# Side-chain replacements in a minibinder against ribosomal protein uL10

The target was large ribosomal subunit protein uL10 from Candidatus Dependentiae.

Target sequence: MNRQEKQLIIDHIKNEFEDSNSSFIVGMQGLTVDSVQQLRKSLRAEGAKLKVAKNTLLKRATQDLNLAIDIAPYFKQQIAVVFAKDNASEIAKIISKASKENKNLTLVAGTIDNKVINKPQIEFLASLPSKDVLRAQVIGTIQAPITGLATVLNQTILKLLFALKQIAEKQEE

Starting binder sequence: ESEMIRRYKEVLKQAYEYERQLKRQIAESSSEKEIKMLRMQLEPVGIIIIMGEGGLKRQIAREAQ

Co-folded model of the target and the binder:
């Protein structure tokens, strides 16, 4: 692969990052073809796409975008990026579940709005109720009480933020 | 400024204040167990701030048109 072909791939990766609201970088070393295809199918159902990239090209693309992602520990692994739009929580759930079910799938890092997020932050996203569950909880049966001031405050702020985002999206229509 | 922008700013104000409180508690604590717990609470706050700042920026751009 010559320099011009590598640069075209790098530019394509950069455009995918810029066109997506969120992304997730995963290691797939030793993952079977069947497991990868199941992951692709789950991601496609939620409107996300998984793209495998050479580590050096991905490193170049993230450096060009000033994303402080350290992929050096994963240099020997096959690395892929999941690109998602407005459903980061749902995609995080899919990836987190898949990683718990298969040791060969590792979660490296991610981005939201071109800002780097770490593994604990991705796990927090994965723990959030879906938009449908949140809507049902407001209308239907009360969920169990949450203890701890910090946990309750974080969930309250996040619910307000999601509500504001939904209202803003309706104004665009 | 619009009501939507005000609401974004209020959510961010609360998130920044909470982040500041957690960092202060970490700095004042001598318990490694307590510090670990407080740092775990900082991670969700970081996400709220990232998403809130992005939302505010997009809302300001939308209303400038």
């Amino acid at each position: 692969m010559n320099r011009q072909e590598k640069q075209l791939i790098i530019d394509h990766i950069k455009n995918e990052f810029e066109d997506s609201n969120s992304s997730f970088i995963v290691g797939m070393q030793g993952l079977t073809v069947d497991s990868v295809q199941q992951l692709r199918k789950s991601l496609r159902a939620e409107g996300a796409k998984l793209k495998v990239a050479k580590n050096t090209l991905l490193k170049r693309a993230t450096q060009d975008l000033n994303l402080a992602i350290d992929i050096a520990p994963y240099f020997k692994q096959q690395i892929a990026v999941v690109f998602a739009k407005d459903n980061a929580s749902e995609i995080a759930k899919i990836i987190s579940k898949a990683s718990k079910e298969n040791k060969n799938l590792t979660l490296v890092a991610g981005t939201i709005d071109n800002k780097v997020i770490n593994k604990p932050q991705i796990e927090f996203l994965a723990s959030l109720p879906s938009k449908d569950v949140l809507r049902a909880q407001v209308i239907g049966t009360i969920q169990a009480p949450i203890t701890g001031l910090a946990t309750v405050l974080n969930q309250t702020i996040l619910k307000l933020l999601f509500a504001l985002k939904q209202i803003a999206e309706k104004q665009e229509e | 400024e619009s009501e939507m922008i005000r609401r974004y700013k209020e959510v961010l104000k609360q998130a920044y204040e909470y982040e500041r409180q957690l960092k202060r508690q970490i700095a004042e604590s001598s318990s490694e167990k307590e510090i670990k717990m407080l740092r775990m609470q900082l991670e969700p706050v970081g996400i709220i701030i990232i998403m809130g700042e992005g939302g505010l920026k997009r809302q300001i751009a939308r209303e400038a048109q």

Every structure and outcome here was computed, and none was measured in an assay.

## Trial 1: Y18I

The predicted affinity class for Y18I, in the binder's first helix, was unaltered. The tyrosine had rested against target A150 and L153, whereas isoleucine only grazed L153, so those ring contacts seemed dispensable. The starting design remained the template, the best design so far.

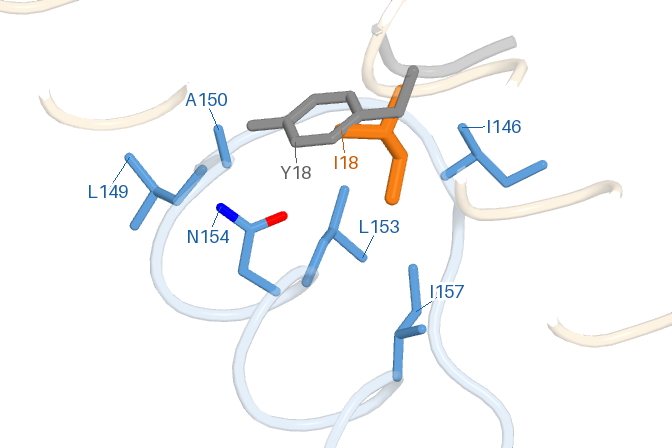
Y18I near target A150 and L153, with the old side chain gray, the new one orange and target residues blue. Throughout, dashed lines are the polar contacts of just the one model drawn; a bond that most other predictions lack is treated as absent in the text.

## Trial 2: I50L

I50L, in the binder's second helix, was predicted to be neutral for binding. Isoleucine had met target I112 and K115, and leucine kept only K115. Small gains along the first helix, including a hydrogen bond from binder Y18 to target N154, may have compensated. The template stood.

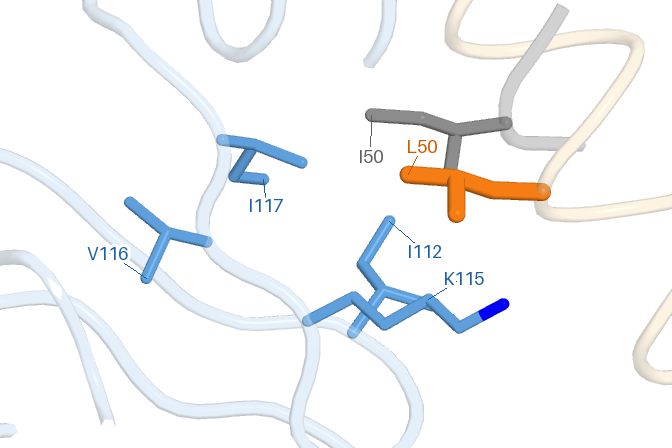
I50L beside target I112 and K115.

## Trial 3: Y8R

Y8R, in the first helix, was predicted to be beneficial for binding relative to the template. Tyrosine had lain against target L161 and L164, while arginine met I167 and hydrogen-bonded to Q171. Binder M4, V11 and Y18 also gained contacts with target Q171, L164 and I157, respectively. A long, flexible chain with a polar tip probably let the helix settle better than the rigid ring had. This variant became the template.

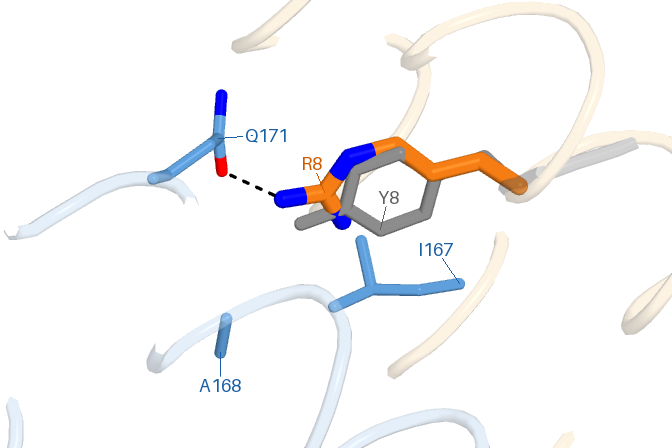
Y8R near target I167 and Q171, with the old binder laid onto the new pose.

## Trial 4: E43N

With E43N in the second helix, the binder outperformed the template in prediction. Glutamate had hydrogen-bonded to target N118 and touched P120 and Q121. Asparagine concentrated on Q121, with which it made a hydrogen bond involving the backbone. An uncharged residue may have suited this polar but uncharged patch better. The replacement was carried forward.

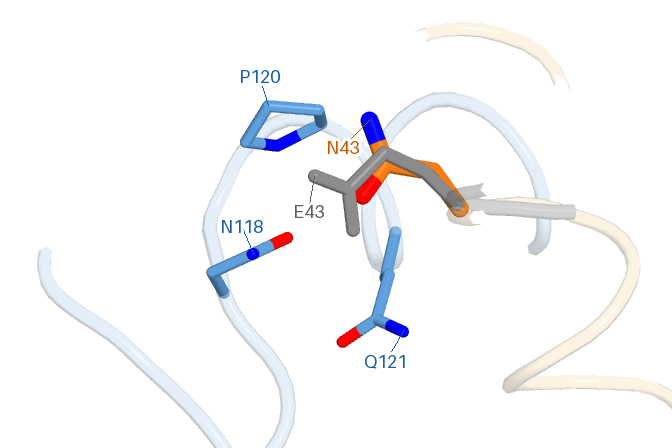
E43N facing target N118, P120 and Q121.

## Trial 5: R7D and Q41R

The model suggested that R7D and Q41R together did not affect recognition of the target. In the first helix, aspartate kept the contact with target I167 and turned a like-charge approach to K170 into a salt bridge. In the second, arginine merely touched target N154, giving up glutamine's hydrogen bond to it and a contact with I157. Gain and loss may have cancelled, but neither replacement was tried alone. Neither was kept.

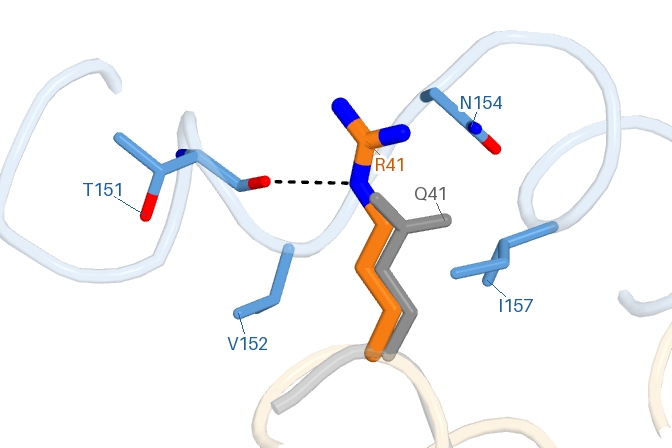
Q41R near target N154 and I157.

## Trial 6: I47F

The predicted affinity class for I47F was severely compromised. Isoleucine, in the second helix, had nestled among target I117, Q121 and F124. With phenylalanine, the binder could not be placed reliably. The site probably lacked room for a rigid aromatic ring, and the template was retained.

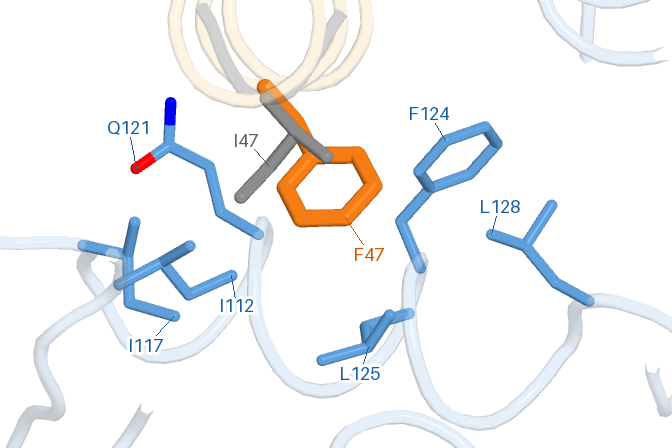
I47F among target I117, Q121, F124 and L125.

## Trial 7: P44I and E53D

P44I with E53D, both in the second helix, was predicted to be unfavorable for binding. Isoleucine kept proline's contacts with target F124 and I157 and added V152 and L153. Aspartate, one methylene shorter than glutamate, lost the salt bridge to target K115 and found no lasting partner. Either replacement could have been responsible, and both were dropped.

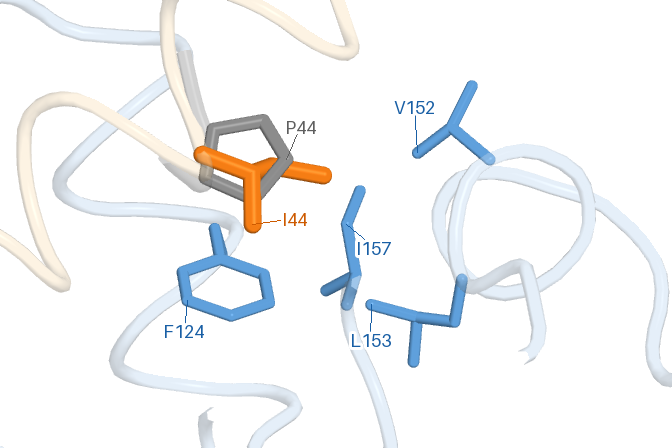
P44I near target F124, V152, L153 and I157.

## Trial 8: P44V

Relative to the template, P44V alone was predicted to be strongly detrimental to binding. Valine still met target F124 and I157 and added L153, while binder M40 reached target V152, so the contacts did not explain the decline. Valine and isoleucine both branch at the β-carbon, a shape that may have fitted poorly here. The template was unchanged.

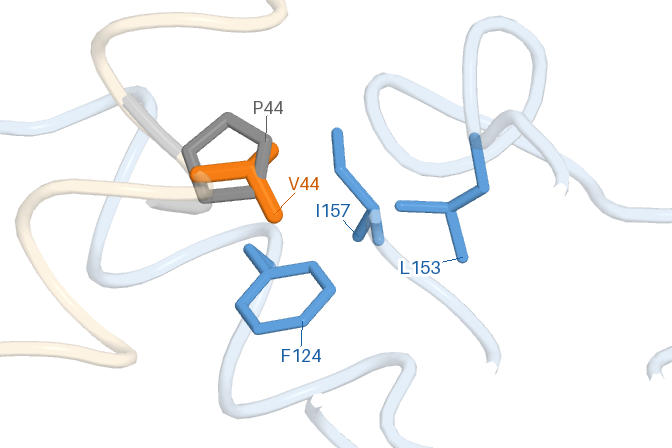
P44V beside target F124, L153 and I157.

## Trial 9: G52P

With G52P, the modelled binder underperformed the template by a wide margin. The glycine had only brushed target L164, yet the proline variant yielded no dependable binding arrangement. Proline lacks a backbone amide hydrogen and probably distorted the second helix, which carried much of the interface. It was discarded.

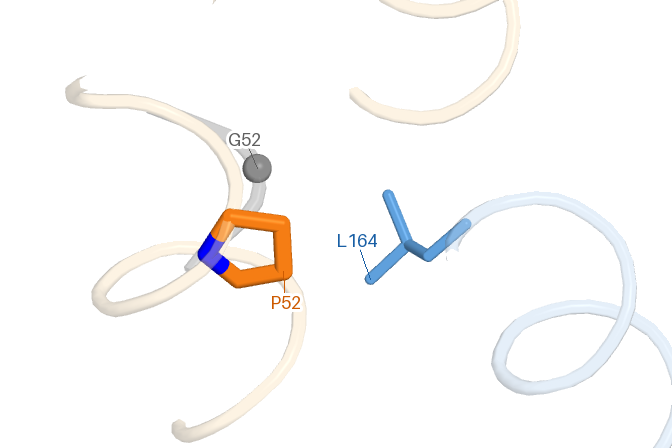
G52P near target L164, with the variant laid onto the earlier design's pose.

## Trial 10: V11W

The model suggested that V11W greatly hindered recognition of the target. Valine, in the first helix, had fitted against target A163 and L164, whereas tryptophan scarcely reached L164. The binder moved, separating its M4 from target Q171 and its R7 from I167 and K170. The indole was probably too bulky for this close helix-to-helix fit, and valine stayed.

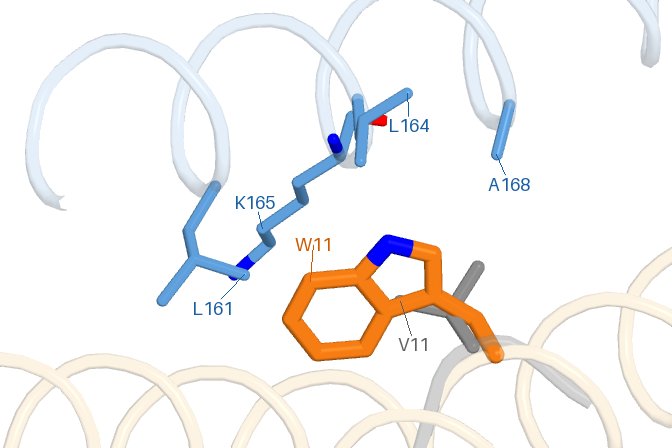
V11W near target L161, L164 and A168, with the old binder laid onto the new pose.

## Trial 11: M51E

The predicted affinity class for M51E, in the second helix, was compromised. Methionine had lightly touched target L125 and L164, and glutamate was similarly marginal against I112 and L125. Binder R62 also lost its hydrogen bond to target Q171. A carboxylate among hydrophobic side chains probably paid for shedding water without finding a partner. Methionine was retained.

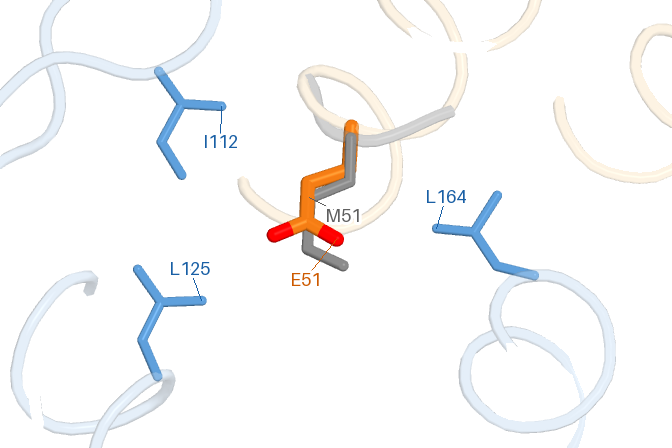
M51E among target I112, L125 and L164.

## Trial 12: P44Q and I47L

P44Q with I47L was predicted to be favorable for binding. Glutamine preserved proline's contacts with target F124 and I157. Leucine kept target Q121 and F124 and exchanged I117 for L125. Elsewhere, binder A15 gained target L160 and binder N43 hydrogen-bonded to N118, while binder V45 and I48 lost I157 and L164, respectively.

Both new residues are good helix formers without β-branching, which may have helped seat the second helix, although their contributions could not be separated. The pair entered the template.

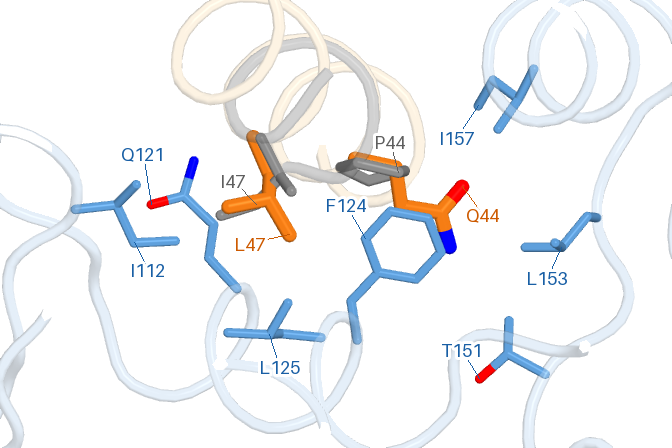
P44Q and I47L around target Q121, F124, L125 and I157.

## Trial 13: M4I

M4I was predicted to be neutral for binding relative to the template. Methionine, early in the first helix, had spanned target I167, K170 and Q171, while the shorter isoleucine reached only Q171. These peripheral contacts apparently contributed little. The replacement was not adopted.

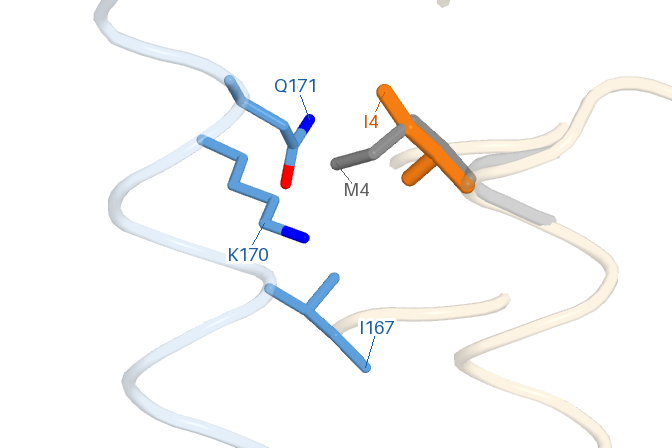
M4I near target I167, K170 and Q171.

## Trial 14: N43Y

The binder carrying N43Y outperformed the template in prediction. Tyrosine gave up asparagine's hydrogen bond to target N118, kept the backbone hydrogen bond with Q121, and lay across N118, P120 and Q121. Binder M40 also gained target P120. Aromatic rings stack well against proline, and a broad, uncharged face probably suited this patch. This variant became the template.

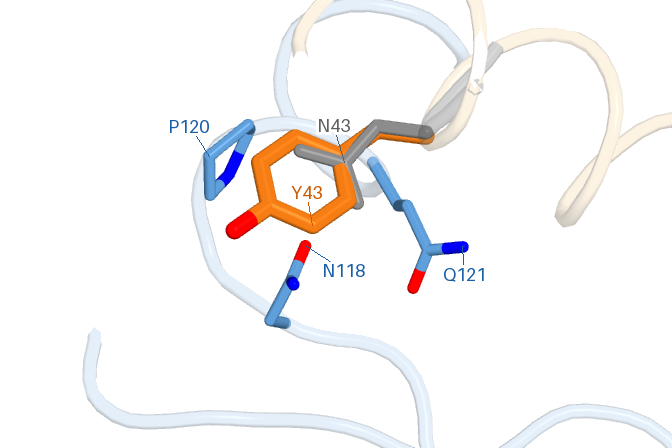
N43Y against target N118, P120 and Q121.

## Trial 15: I48T

The model suggested that I48T hindered recognition of the target. Isoleucine, in the second helix, had engaged target I157, L160 and L161, and threonine retained only the leucines. Binder V11 and Q14 gained target L160, but binder A15 lost it and M4 lost target I167. A smaller side chain bearing a hydroxyl probably covered this hydrophobic cluster less well. Isoleucine stayed.

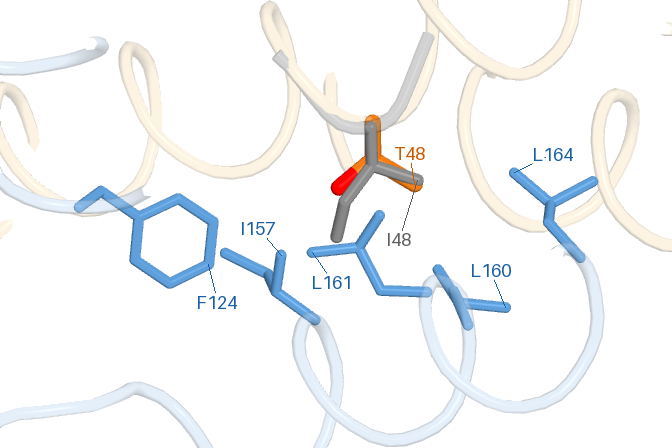
I48T facing target I157, L160 and L161.

## Trial 16: I48S

The predicted affinity class for I48S was severely compromised. Serine held none of isoleucine's contacts with target I157, L160 and L161. The binder was displaced, its M4 leaving target Q171 and its R8 leaving I167. The decline from isoleucine through threonine to serine suggested that nonpolar bulk here anchored the complex. The template stood.

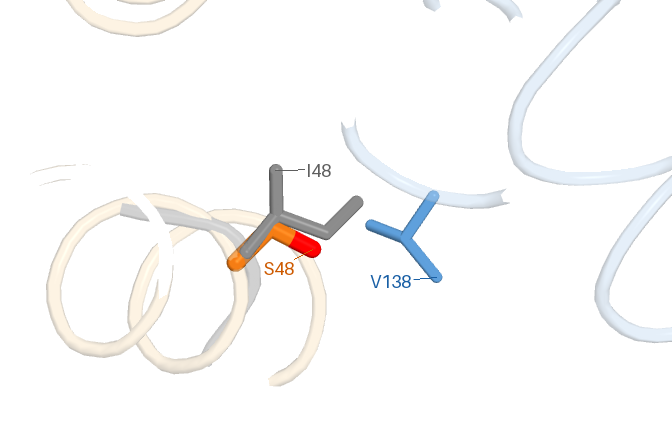
I48S with target V138, the old binder laid onto the new pose.

## Trial 17: G54K

G54K was predicted to be highly unfavorable for binding. Glycine, in the second helix, had just skimmed target D113. Although lysine could in principle pair with that aspartate, no trustworthy complex emerged. The helix may have passed too close to the target loop to admit a long side chain. Glycine was kept.

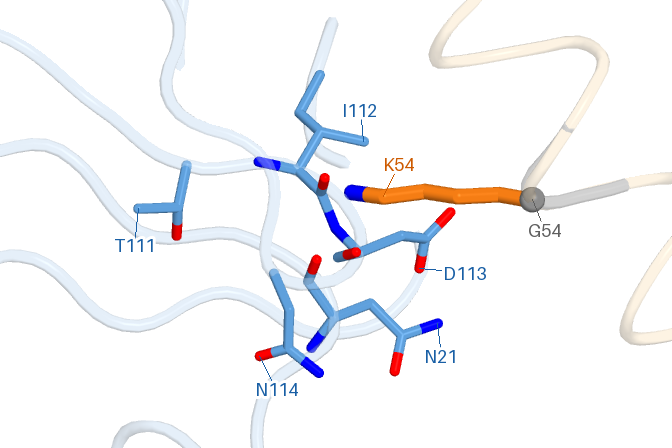
G54K near target I112, D113 and N114, with the variant laid onto the earlier design's pose.

## Trial 18: R58Y

Relative to the template, R58Y was predicted to be strongly detrimental to binding. Arginine, in the second helix, had formed a salt bridge with target D113. Tyrosine could not supply the charge, and the binder's placement became uncertain. The ion pair probably helped to position the helix, so arginine stayed.

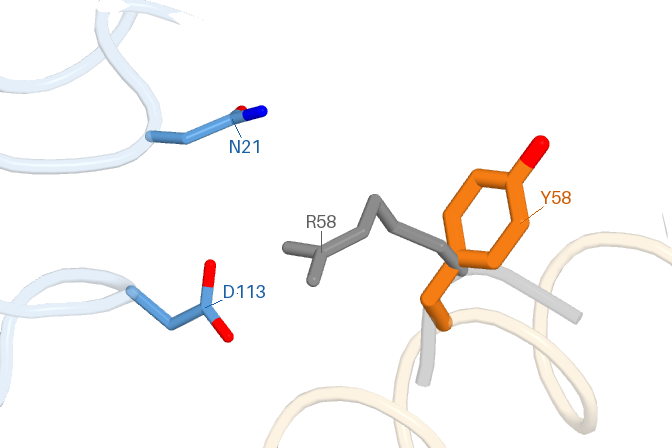
R58Y near target N21 and D113.

## Trial 19: A15Y

With A15Y in the first helix, the modelled binder underperformed the template. Tyrosine kept alanine's contact with target L160 and hydrogen-bonded to the backbone of I157 and L160. However, binder Q44 lost target I157, and binder I48 lost I157 and L161 while gaining F124. The ring appeared to win its own contacts at the expense of the hydrophobic anchor, and it was not kept.

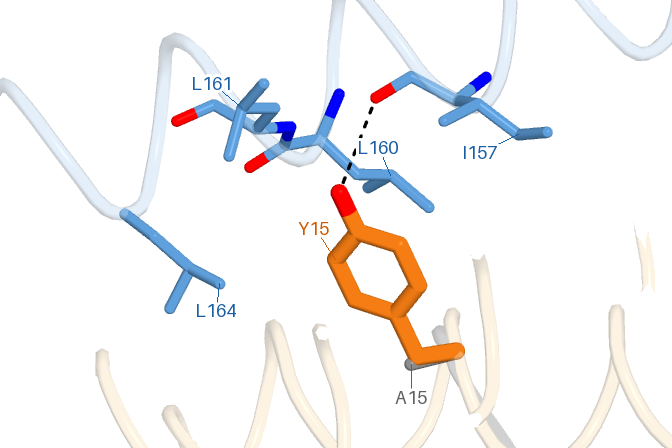
A15Y near target I157, L160 and L161.

## The final design and what the target favored

The best design came from trial 14. It carried Y8R, E43Y (by way of asparagine), P44Q and I47L, and was predicted to bind far better than the starting design, with a confidently modelled interface.

Final binder sequence: ESEMIRRRKEVLKQAYEYERQLKRQIAESSSEKEIKMLRMQLYQVGLIIIMGEGGLKRQIAREAQ

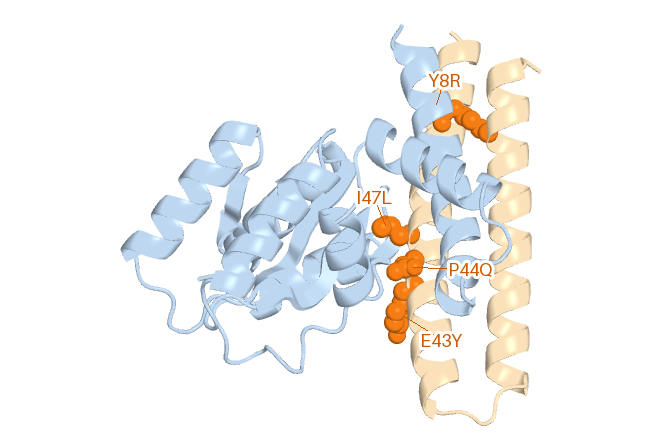
The final complex, with the target pale blue, the binder pale orange and side chains that differ from the start as orange spheres.

The predictions favored an aliphatic core: binder I48 against target I157, L160 and L161, and binder L47, introduced together with Q44, against target F124 and L125. Around it they favored tyrosine at binder position 43 over target P120, arginine at 8 beside target I167, and arginine at 58 paired with target D113. Compact residues were preferred at binder positions 11, 15 and 54, whereas 4, 18 and 50 tolerated the aliphatic replacements tried.

They disfavored aromatic bulk at binder positions 11, 15 and 47, small polar residues at 48, glutamate at 51, proline at 52, lysine at 54, and valine, and possibly isoleucine, at 44. Added contacts did not guarantee better predicted binding, particularly when they disturbed the core.